Two helices against a phenylalanine on dihydrofolate reductase

On one helix of this dihydrofolate reductase, two phenylalanines sit side by side, and the second of them touches more of the binder than any other residue in the site. The enzyme comes from a member of the Mycoplasmatota, and the sequence used here may be one domain of it. The binder is a minibinder of 63 residues that lays two helices across the site.

Target sequence: MVISILAMGKNNLIGKGDDLPWYVKEDFDFYRQETKNHDILVGKNTFFTLPESLQKWSKIFIITDDKSFKYEKENVKTINDFSSLIKEYKDHPTKHLYVSGGYTLYKSIVNDCDELIISFIKGEHSGDVFLNELKWDKFTEVSSEDKGKFIVKKYKKIK
Starting design: SEKVQKLFREVRRLVIKKLKEGKVLTQEQIDAAVEFLGSRQYDPDEEVVKKKHEKVMKILREN

This is the structural model for those sequences.
Amino acid sequence: MVISILAMGKNNLIGKGDDLPWYVKEDFDFYRQETKNHDILVGKNTFFTLPESLQKWSKIFIITDDKSFKYEKENVKTINDFSSLIKEYKDHPTKHLYVSGGYTLYKSIVNDCDELIISFIKGEHSGDVFLNELKWDKFTEVSSEDKGKFIVKKYKKIK
Amino acid sequence: SEKVQKLFREVRRLVIKKLKEGKVLTQEQIDAAVEFLGSRQYDPDEEVVKKKHEKVMKILREN
């Protein structure tokens, strides 16, 4: 499956400048646990926030059109087109592809994902990056779990 | 702490600035940046962050 995974504040807030509007260690722990033994699609800027340890158990695909960005590791690949990758993971027998941001990547693909996993961060946060392109009416909530500082909701795409 | 988060933000801003300017980062610069910035998720000790911050900033400022 192709799954978008993200944290979100009120009014679809996902960022503040080049960073998150919050620091919630437990949501980072959830992210690593959820993506373990699955693969990751991520933009160039967001790639730098991922712990190196993820490369031990996940393939990481960096989507960028920047031809000057060259980074090669055993489990890290740079790509400039994700359409064939999405097709591969839609019907993959054992692995998911976790679309992990940033905004430009979510804007391009979030509405075409099979599932969404959204951590709703509690409290008031300020920022300037909002994922208003997410079409909530294309998805149905299938689970909700309160993790204390955030609520994890899982959504399936309505066929 | 806020002091630790400021150090992470400083390095992140420098990396993003270099990428927006079209600078070619070496594999060593990317490795150093990932090691430092990715460690933010584990809430590392302030003294460890200060030492690693100084080292990664030096590596990133080589070009």
């Amino acid at each position: 499956m192709v799954i978008s995974i993200l944290a979100m504040g009120k009014n679809n807030l996902i960022g503040k400048g080049d960073d998150l509007p919050w620091y919630v260690k437990e949501d980072f722990d959830f992210y690593r646990q959820e993506t373990k033994n699955h693969d990751i699609l991520v933009g160039k800027n967001t790639f730098f926030t991922l712990p190196e340890s993820l490369q031990k158990w996940s393939k990481i695909f960096i989507i960028t059109d920047d031809k000057s960005f060259k980074y090669e590791k055993e489990n890290v690949k740079t790509i400039n087109d994700f359409s064939s990758l999405i097709k591969e993971y839609k019907d993959h027998p054992t692995k998911h592809l976790y679309v992990s941001g940033g905004y430009t990547l979510y804007k391009s693909i979030v509405n075409d994902c099979d599932e969404l996993i959204i951590s709703f961060i509690k409290g008031e946060h300020s920022g300037d990056v909002f994922l208003n392109e997410l079409k909530w009416d294309k998805f149905t909530e299938v689970s909700s779990e309160d993790k204390g500082k955030f609520i994890v909701k899982k959504y399936k795409k309505i066929k | 702490s806020e002091k630790v988060q400021k150090l992470f933000r400083e390095v992140r801003r420098l990396v993003i600035k270099k990428l927006k300017e079209g600078k070619v980062l070496t594999q060593e610069q990317i490795d150093a940046a990932v090691e430092f910035l990715g460690s933010r998720q584990y809430d590392p000790d302030e003294e460890v962050v200060k030492k690693k911050h100084e080292k990664v900033m030096k590596i990133l400022r080589e070009n």

That phenylalanine is the target's Phe48, with Phe47 beside it. In the starting design, the binder's Val15 and Leu19 reach Phe48 from helix 1, while Ile30, Ala33, Val34 and Leu37 reach it from helix 2. Charged and polar contacts surround this greasy center. The binder's Arg12 and Lys20 meet the target's Asp18, its Asp31 pairs with the target's Lys73, and its Gln41 and Tyr42 work around the target's Arg32 and Pro51. Both the structures and the outcomes below come from a structure prediction model, and no assay has measured any of them. Each step changes the running best, and its mutations are carried forward only if the new design ranks higher.

Step 1 combines I16L, in the middle of helix 1, with V24S, in the loop between the helices. The pair ranks level with the running best, which stays as it was. Leu16 touches the target's Asp18 and Asn45 just as Ile16 did, and residue 24 only grazes the target's Ser68 either way. Leucine and isoleucine are alike in size and greasiness, which probably explains the small effect.

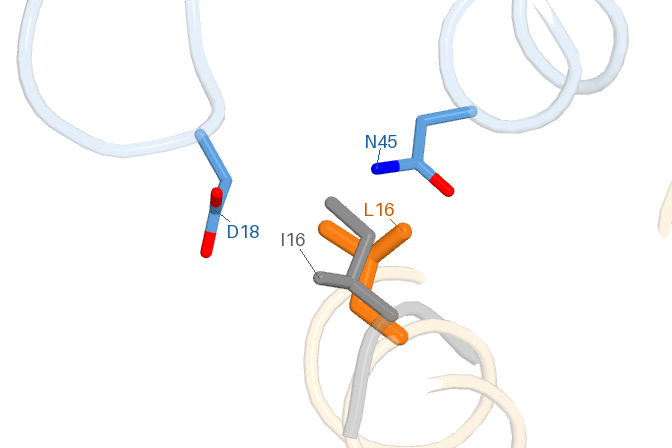
I16L on the binder, with the target's Asp18 and Asn45; the old side chain is gray, the new one orange and the target's residues blue. Here and below, any dashes link polar atoms that lie close in one sampled model; some don't hold up in repeat predictions, and the text doesn't count them.

Step 2 is V34A, in helix 2. Predicted binding is weaker, and Val34 stays. The valine lies against the target's Phe47, Phe48 and Glu52, whereas the alanine keeps only Phe47. The likely reason is size, since alanine has less surface to offer. The binder's Gln41 and Tyr42 also lose hydrogen bonds nearby, although Arg12 gains a salt bridge with the target's Asp19.

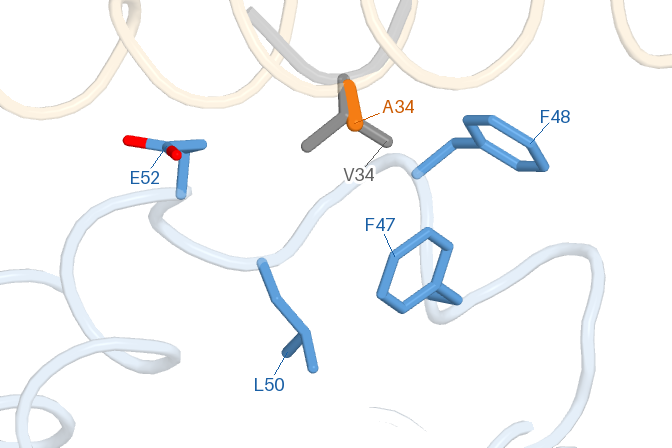
V34A on the binder, with the target's Phe47, Phe48, Leu50 and Glu52.

Step 3 is E35K, one position further along helix 2. It is predicted to impair binding, so the running best is unchanged. Glu35 sits at the edge of the interface, grazing the target's Glu52, and Lys35 does the same. On charge alone, lysine should suit a glutamate better, so the contacts don't explain this result.

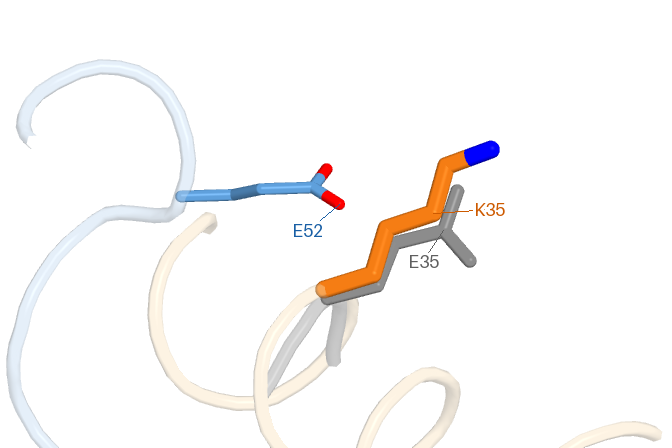
E35K on the binder, with the target's Glu52.

Step 4 joins R12S, in helix 1, with V24D, in the loop. The predicted effect is strongly negative, and neither mutation is kept. In the running best, the side chain of Arg12 hydrogen-bonds to the backbone of the target's Asp18 and Asn45. With the pair in place, the model no longer settles on a clear placement for the binder, so the new contacts can't be read. Serine is much shorter than arginine and carries no charge, which may matter here, but the two mutations can't be separated.

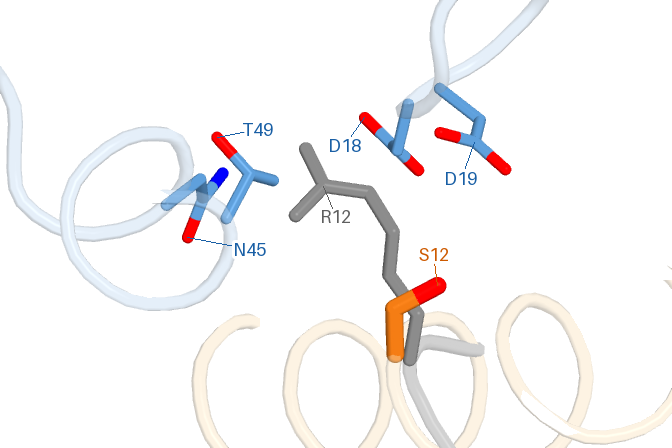
R12S on the binder, with the target's Asp18, Asp19, Asn45 and Thr49.

Step 5 pairs I30M with Y42V, both in helix 2. The design ranks far lower and is dropped. Met30 keeps the contacts of Ile30 with the target's Phe48, Phe69 and Tyr71. Tyr42 had hydrogen bonds to the target's Arg32 and Ser53 and lay against Arg32 and Pro51, while Val42 merely grazes Lys25. Valine has neither a ring nor a hydroxyl, so position 42 is the likelier source of the loss, though no single mutation tests this.

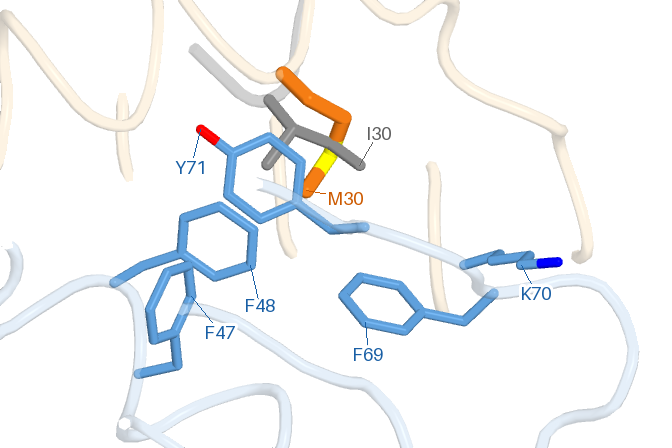
I30M on the binder, with the target's Phe47, Phe48, Phe69, Lys70 and Tyr71.

Step 6 brings together R12M, in helix 1, and Q41E, near the end of helix 2. Predicted binding is weaker, and the running best stands. Met12 gives up the hydrogen bonds of Arg12 and lies on the target's Phe48 and Thr49 instead. Glu41 forms a salt bridge with the target's Arg32 but leaves Phe28. The binder's Arg40 also loses its contacts with the target's Asp19 and Tyr23. Methionine can't replace arginine's charge beside the acidic Asp18 and Asp19, which may be part of the cost.

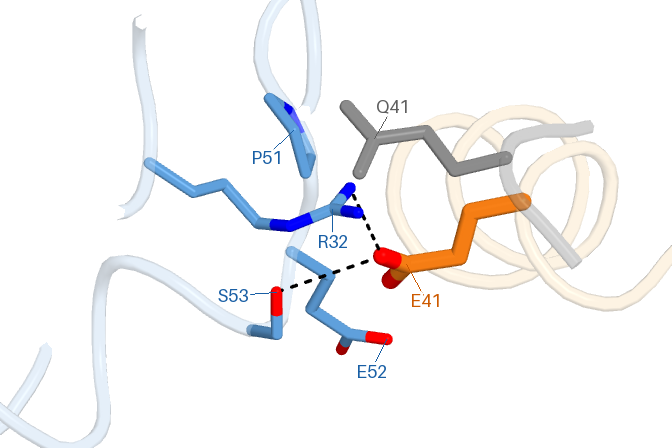
Q41E on the binder, with the old binder laid onto the new pose and the target's Arg32, Pro51, Glu52 and Ser53.

Step 7 makes I16T in helix 1 and D31E in helix 2. Together they are predicted to impair binding, and both are left behind. Thr16 still touches the target's Asp18 but loses Asn45. Glu31 keeps the salt bridge with the target's Lys73 and exchanges a hydrogen bond to Tyr71 for packing against it. Threonine is smaller and more polar than isoleucine, a plausible but untested reason.

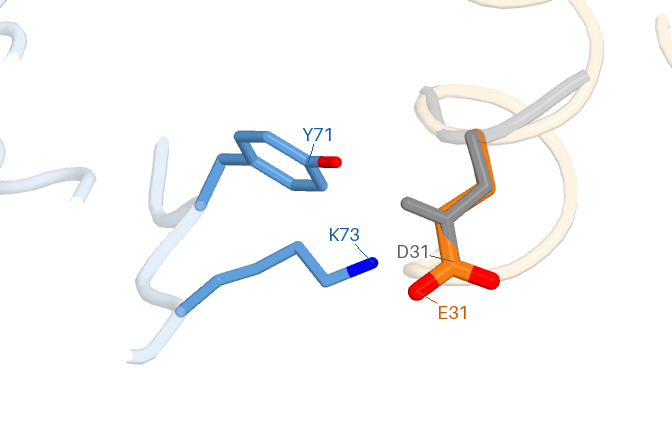
D31E on the binder, with the target's Tyr71 and Lys73.

Step 8 sets V15W in helix 1 alongside V34I in helix 2. The predicted effect is strongly negative, and both valines remain. Each of them touches the target's Phe48 in the running best. With the larger side chains the model finds no placement it trusts, so there are no new contacts to interpret. Tryptophan is far bulkier than valine and may simply not fit, but the pair doesn't show which mutation does the harm.

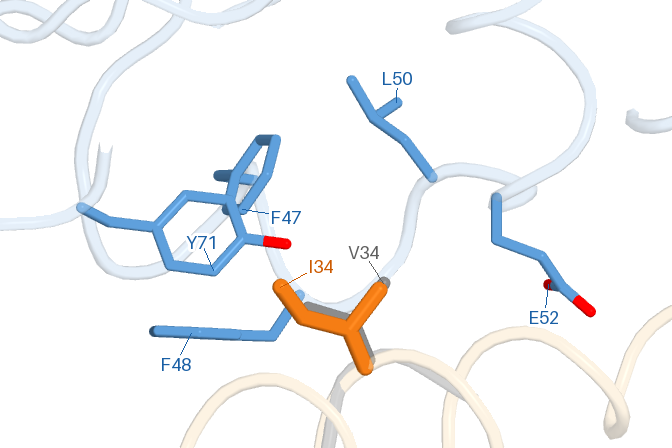
V34I on the binder, with the target's Phe47, Phe48, Leu50, Glu52 and Tyr71.

Step 9 couples Q5E, early in helix 1, with Q27P, near the start of helix 2. This design ranks far lower, and the running best holds. Glu5 still lies on the target's Tyr23, as Gln5 did. Pro27 only grazes Tyr71, where Gln27 had packed against it. Farther off, the binder's Arg40 loses its salt bridge with the target's Asp19, while Arg12 and Arg13 each gain one there. The contacts alone don't account for so large a drop; proline also lacks glutamine's polar amide, which may contribute.

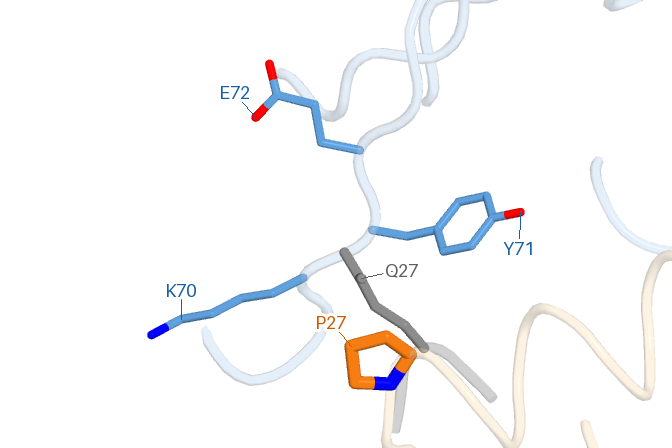
Q27P on the binder, with the target's Lys70, Tyr71 and Glu72.

Step 10 is F8Y, in helix 1. Predicted binding is weaker, and Phe8 is retained. Neither the phenylalanine nor the tyrosine makes a lasting contact with the target, so the cause isn't visible at this position. What changes is at a distance, where the binder's Gln41 and Tyr42 lose hydrogen bonds. The added hydroxyl might disturb the binder itself, but that is only a guess.

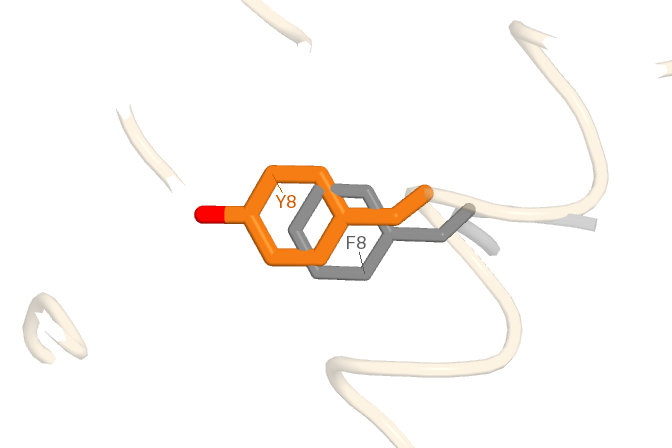
F8Y on the binder, with no target residue close enough to be drawn.

Step 11 is Q27N, near the start of helix 2. It is predicted to improve binding and becomes part of the running best. Gln27 packed against the target's Tyr71, while the shorter Asn27 only grazes Lys70 and Tyr71. Asparagine keeps the polar amide, but the lighter contact doesn't explain why the design ranks higher.

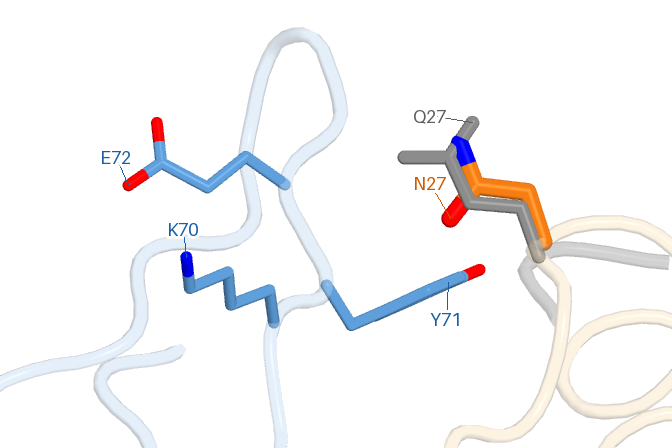
Q27N on the binder, with the target's Lys70, Tyr71 and Glu72.

Step 12 is Q41W, near the end of helix 2. The predicted effect is negative, and Gln41 stays. Trp41 lies on the target's Tyr23, Lys25 and Phe28 and still hydrogen-bonds to the backbone of Thr49. It loses Pro51 and the hydrogen bond to Arg32, and the binder's Tyr42 comes away from Arg32 too. The extra aromatic surface apparently doesn't repay the lost polar contact.

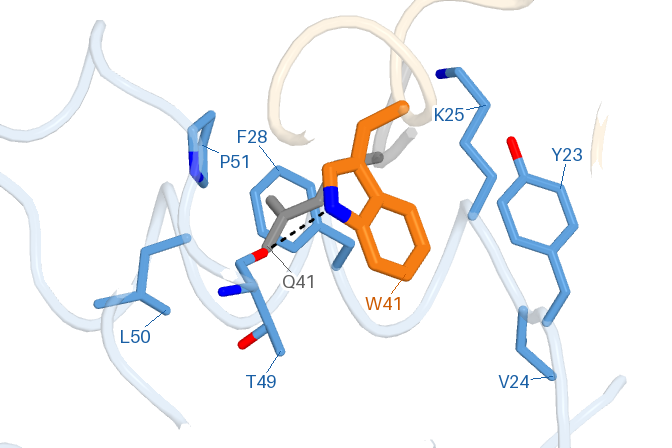
Q41W on the binder, with the target's Tyr23, Val24, Lys25, Phe28, Thr49, Leu50 and Pro51.

Step 13 places Q41V, in helix 2, together with D43I, in the loop just after it. The design ranks far lower, and neither mutation is carried forward. Val41 still lies on the target's Phe28 and Pro51 but makes no hydrogen bonds. Ile43 touches Tyr23 and Lys25, though the hydrogen bond from the backbone of residue 43 to Tyr23 is gone. Both new side chains are purely greasy, so lost polarity is a reasonable suspect, with the blame unassigned.

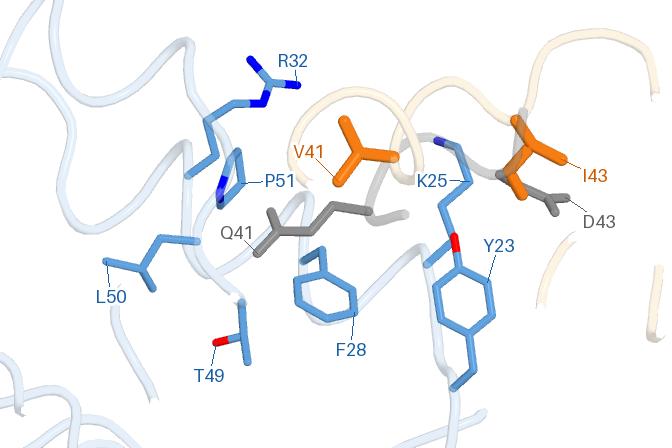
Q41V and D43I on the binder, with the target's Tyr23, Lys25, Phe28, Arg32, Thr49, Leu50 and Pro51.

Step 14 puts V34A and Q41E together in helix 2. Predicted binding is weaker, and the running best is unchanged. Ala34 keeps the target's Phe47 and Phe48 but loses Glu52. Glu41 gains a salt bridge with Arg32 and hydrogen bonds around Glu52 and Ser53, yet leaves Phe28. New polar contacts don't guarantee a gain. One possible cost is the placement of another negative charge near the target's Glu52.

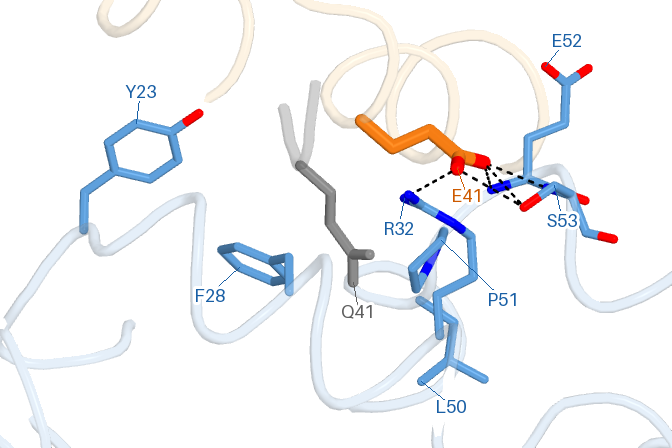
Q41E on the binder, with the target's Tyr23, Phe28, Arg32, Leu50, Pro51, Glu52 and Ser53.

Step 15 joins R12Y, in helix 1, with V34A, in helix 2. The pair is predicted to improve binding, and both mutations enter the running best. Arg12 had hydrogen-bonded to the backbone of the target's Asp18 and Asn45. Tyr12 instead lies across Asp18, Asp19, Leu20, Phe48 and Thr49. Ala34 again keeps only Phe47. The broad aromatic ring may make up for the surface lost at position 34, but R12Y has not been tried alone.

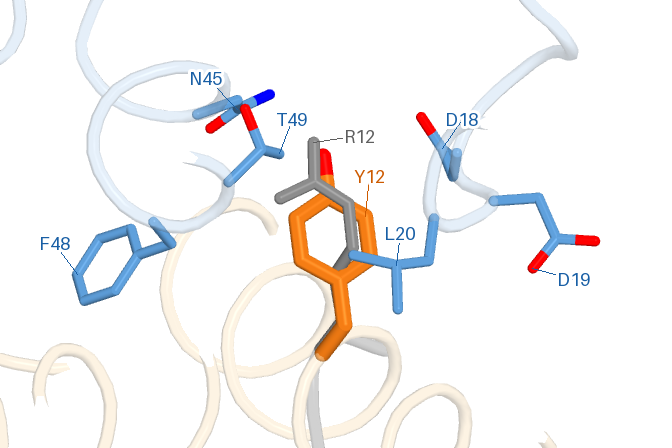
R12Y on the binder, with the target's Asp18, Asp19, Leu20, Asn45, Phe48 and Thr49.

Step 16 is Y12K, at that same position in helix 1. It ranks far lower, and Tyr12 stays. Lys12 forms a salt bridge with the target's Asp19 and hydrogen-bonds to the backbone of Asp18, but it no longer touches Leu20 or Phe48. Since this mutation stands alone, the loss belongs to position 12. Charge pairing seems a poor substitute for the ring's greasy surface here.

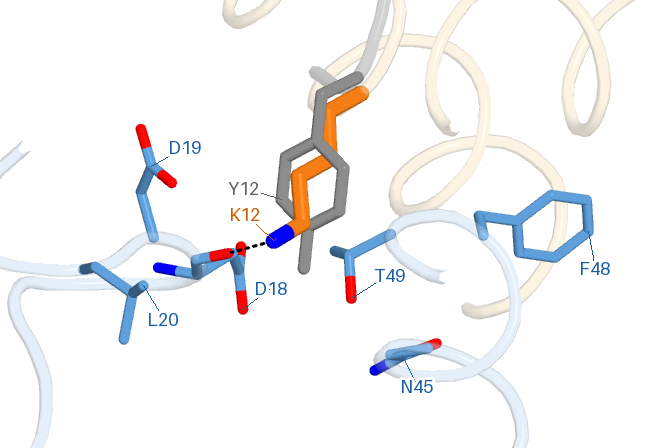
Y12K on the binder, with the target's Asp18, Asp19, Leu20, Asn45, Phe48 and Thr49.

Step 17 combines R9W, in helix 1, with Q41H, in helix 2. The predicted effect is strongly negative, and neither is kept. Trp9 moves from the target's Leu20 to Asp19, giving up a positive charge beside an acidic residue. His41 keeps Phe28 and Pro51 but loses Glu52, and its hydrogen bond shifts to the backbone of Thr49. These changes look modest for so large a drop, and the pair can't be untangled.

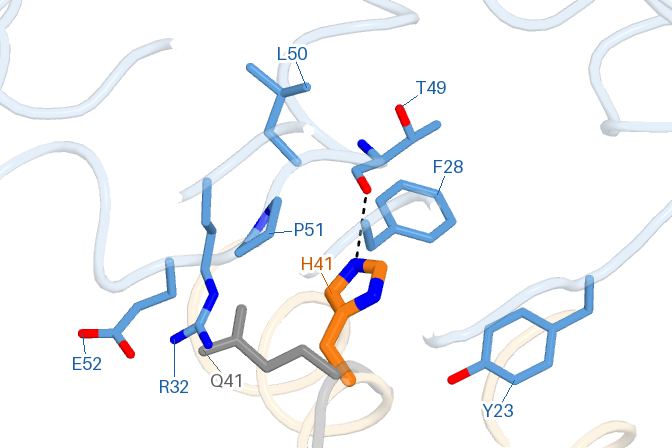
Q41H on the binder, with the target's Tyr23, Phe28, Arg32, Thr49, Leu50, Pro51 and Glu52.

The overall best is therefore the design from step 15, which carries R12Y, Q27N and V34A. It is predicted to bind better than the starting design, and its modelled interface is a confident one.

Final design: SEKVQKLFREVYRLVIKKLKEGKVLTNEQIDAAAEFLGSRQYDPDEEVVKKKHEKVMKILREN

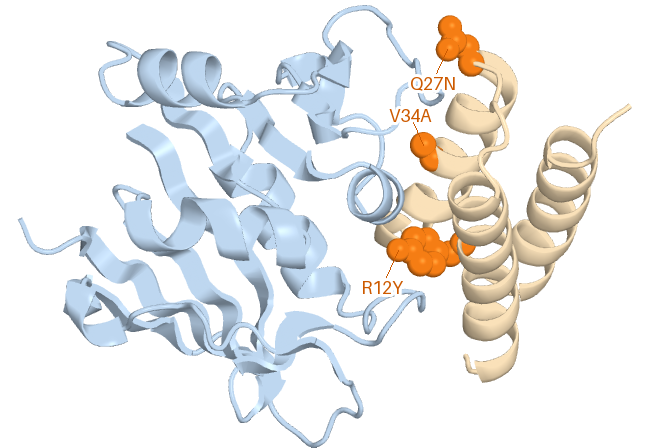
The whole final complex, with the target in pale blue, the binder in pale orange and the side chains that differ from the start as orange spheres.

What does this target want from a binder? The predictions favor a greasy center over Phe47 and Phe48, built from modest side chains at positions 15, 19, 30, 33, 34 and 37. Valine beats alanine at position 34 when tested alone, yet alanine is accepted alongside Tyr12. Larger side chains at 15 and 34 fail as a pair.

Position 12 favors a tyrosine that spans Asp18 to Leu20 and reaches Phe48, at least with Ala34 present. Lysine there is clearly worse, while serine and methionine did poorly only in pairs. Position 41 favors glutamine, which combines polarity with contact to Phe28 and Pro51. Tryptophan is worse by itself, and glutamate, valine and histidine all came in losing pairs. Position 27 favors asparagine, for reasons the contacts don't show.

Around the rim, the modelled contacts suggest keeping positive charge near Asp18 and Asp19, as at Lys20 and Arg13, and negative charge near Lys73, as at Asp31. Tyr42 also looks worth keeping, though it was only changed together with Ile30. Two cautions remain: a charge swap that looks sensible, such as E35K, can still rank lower, and so can a change that never touches the target, such as F8Y.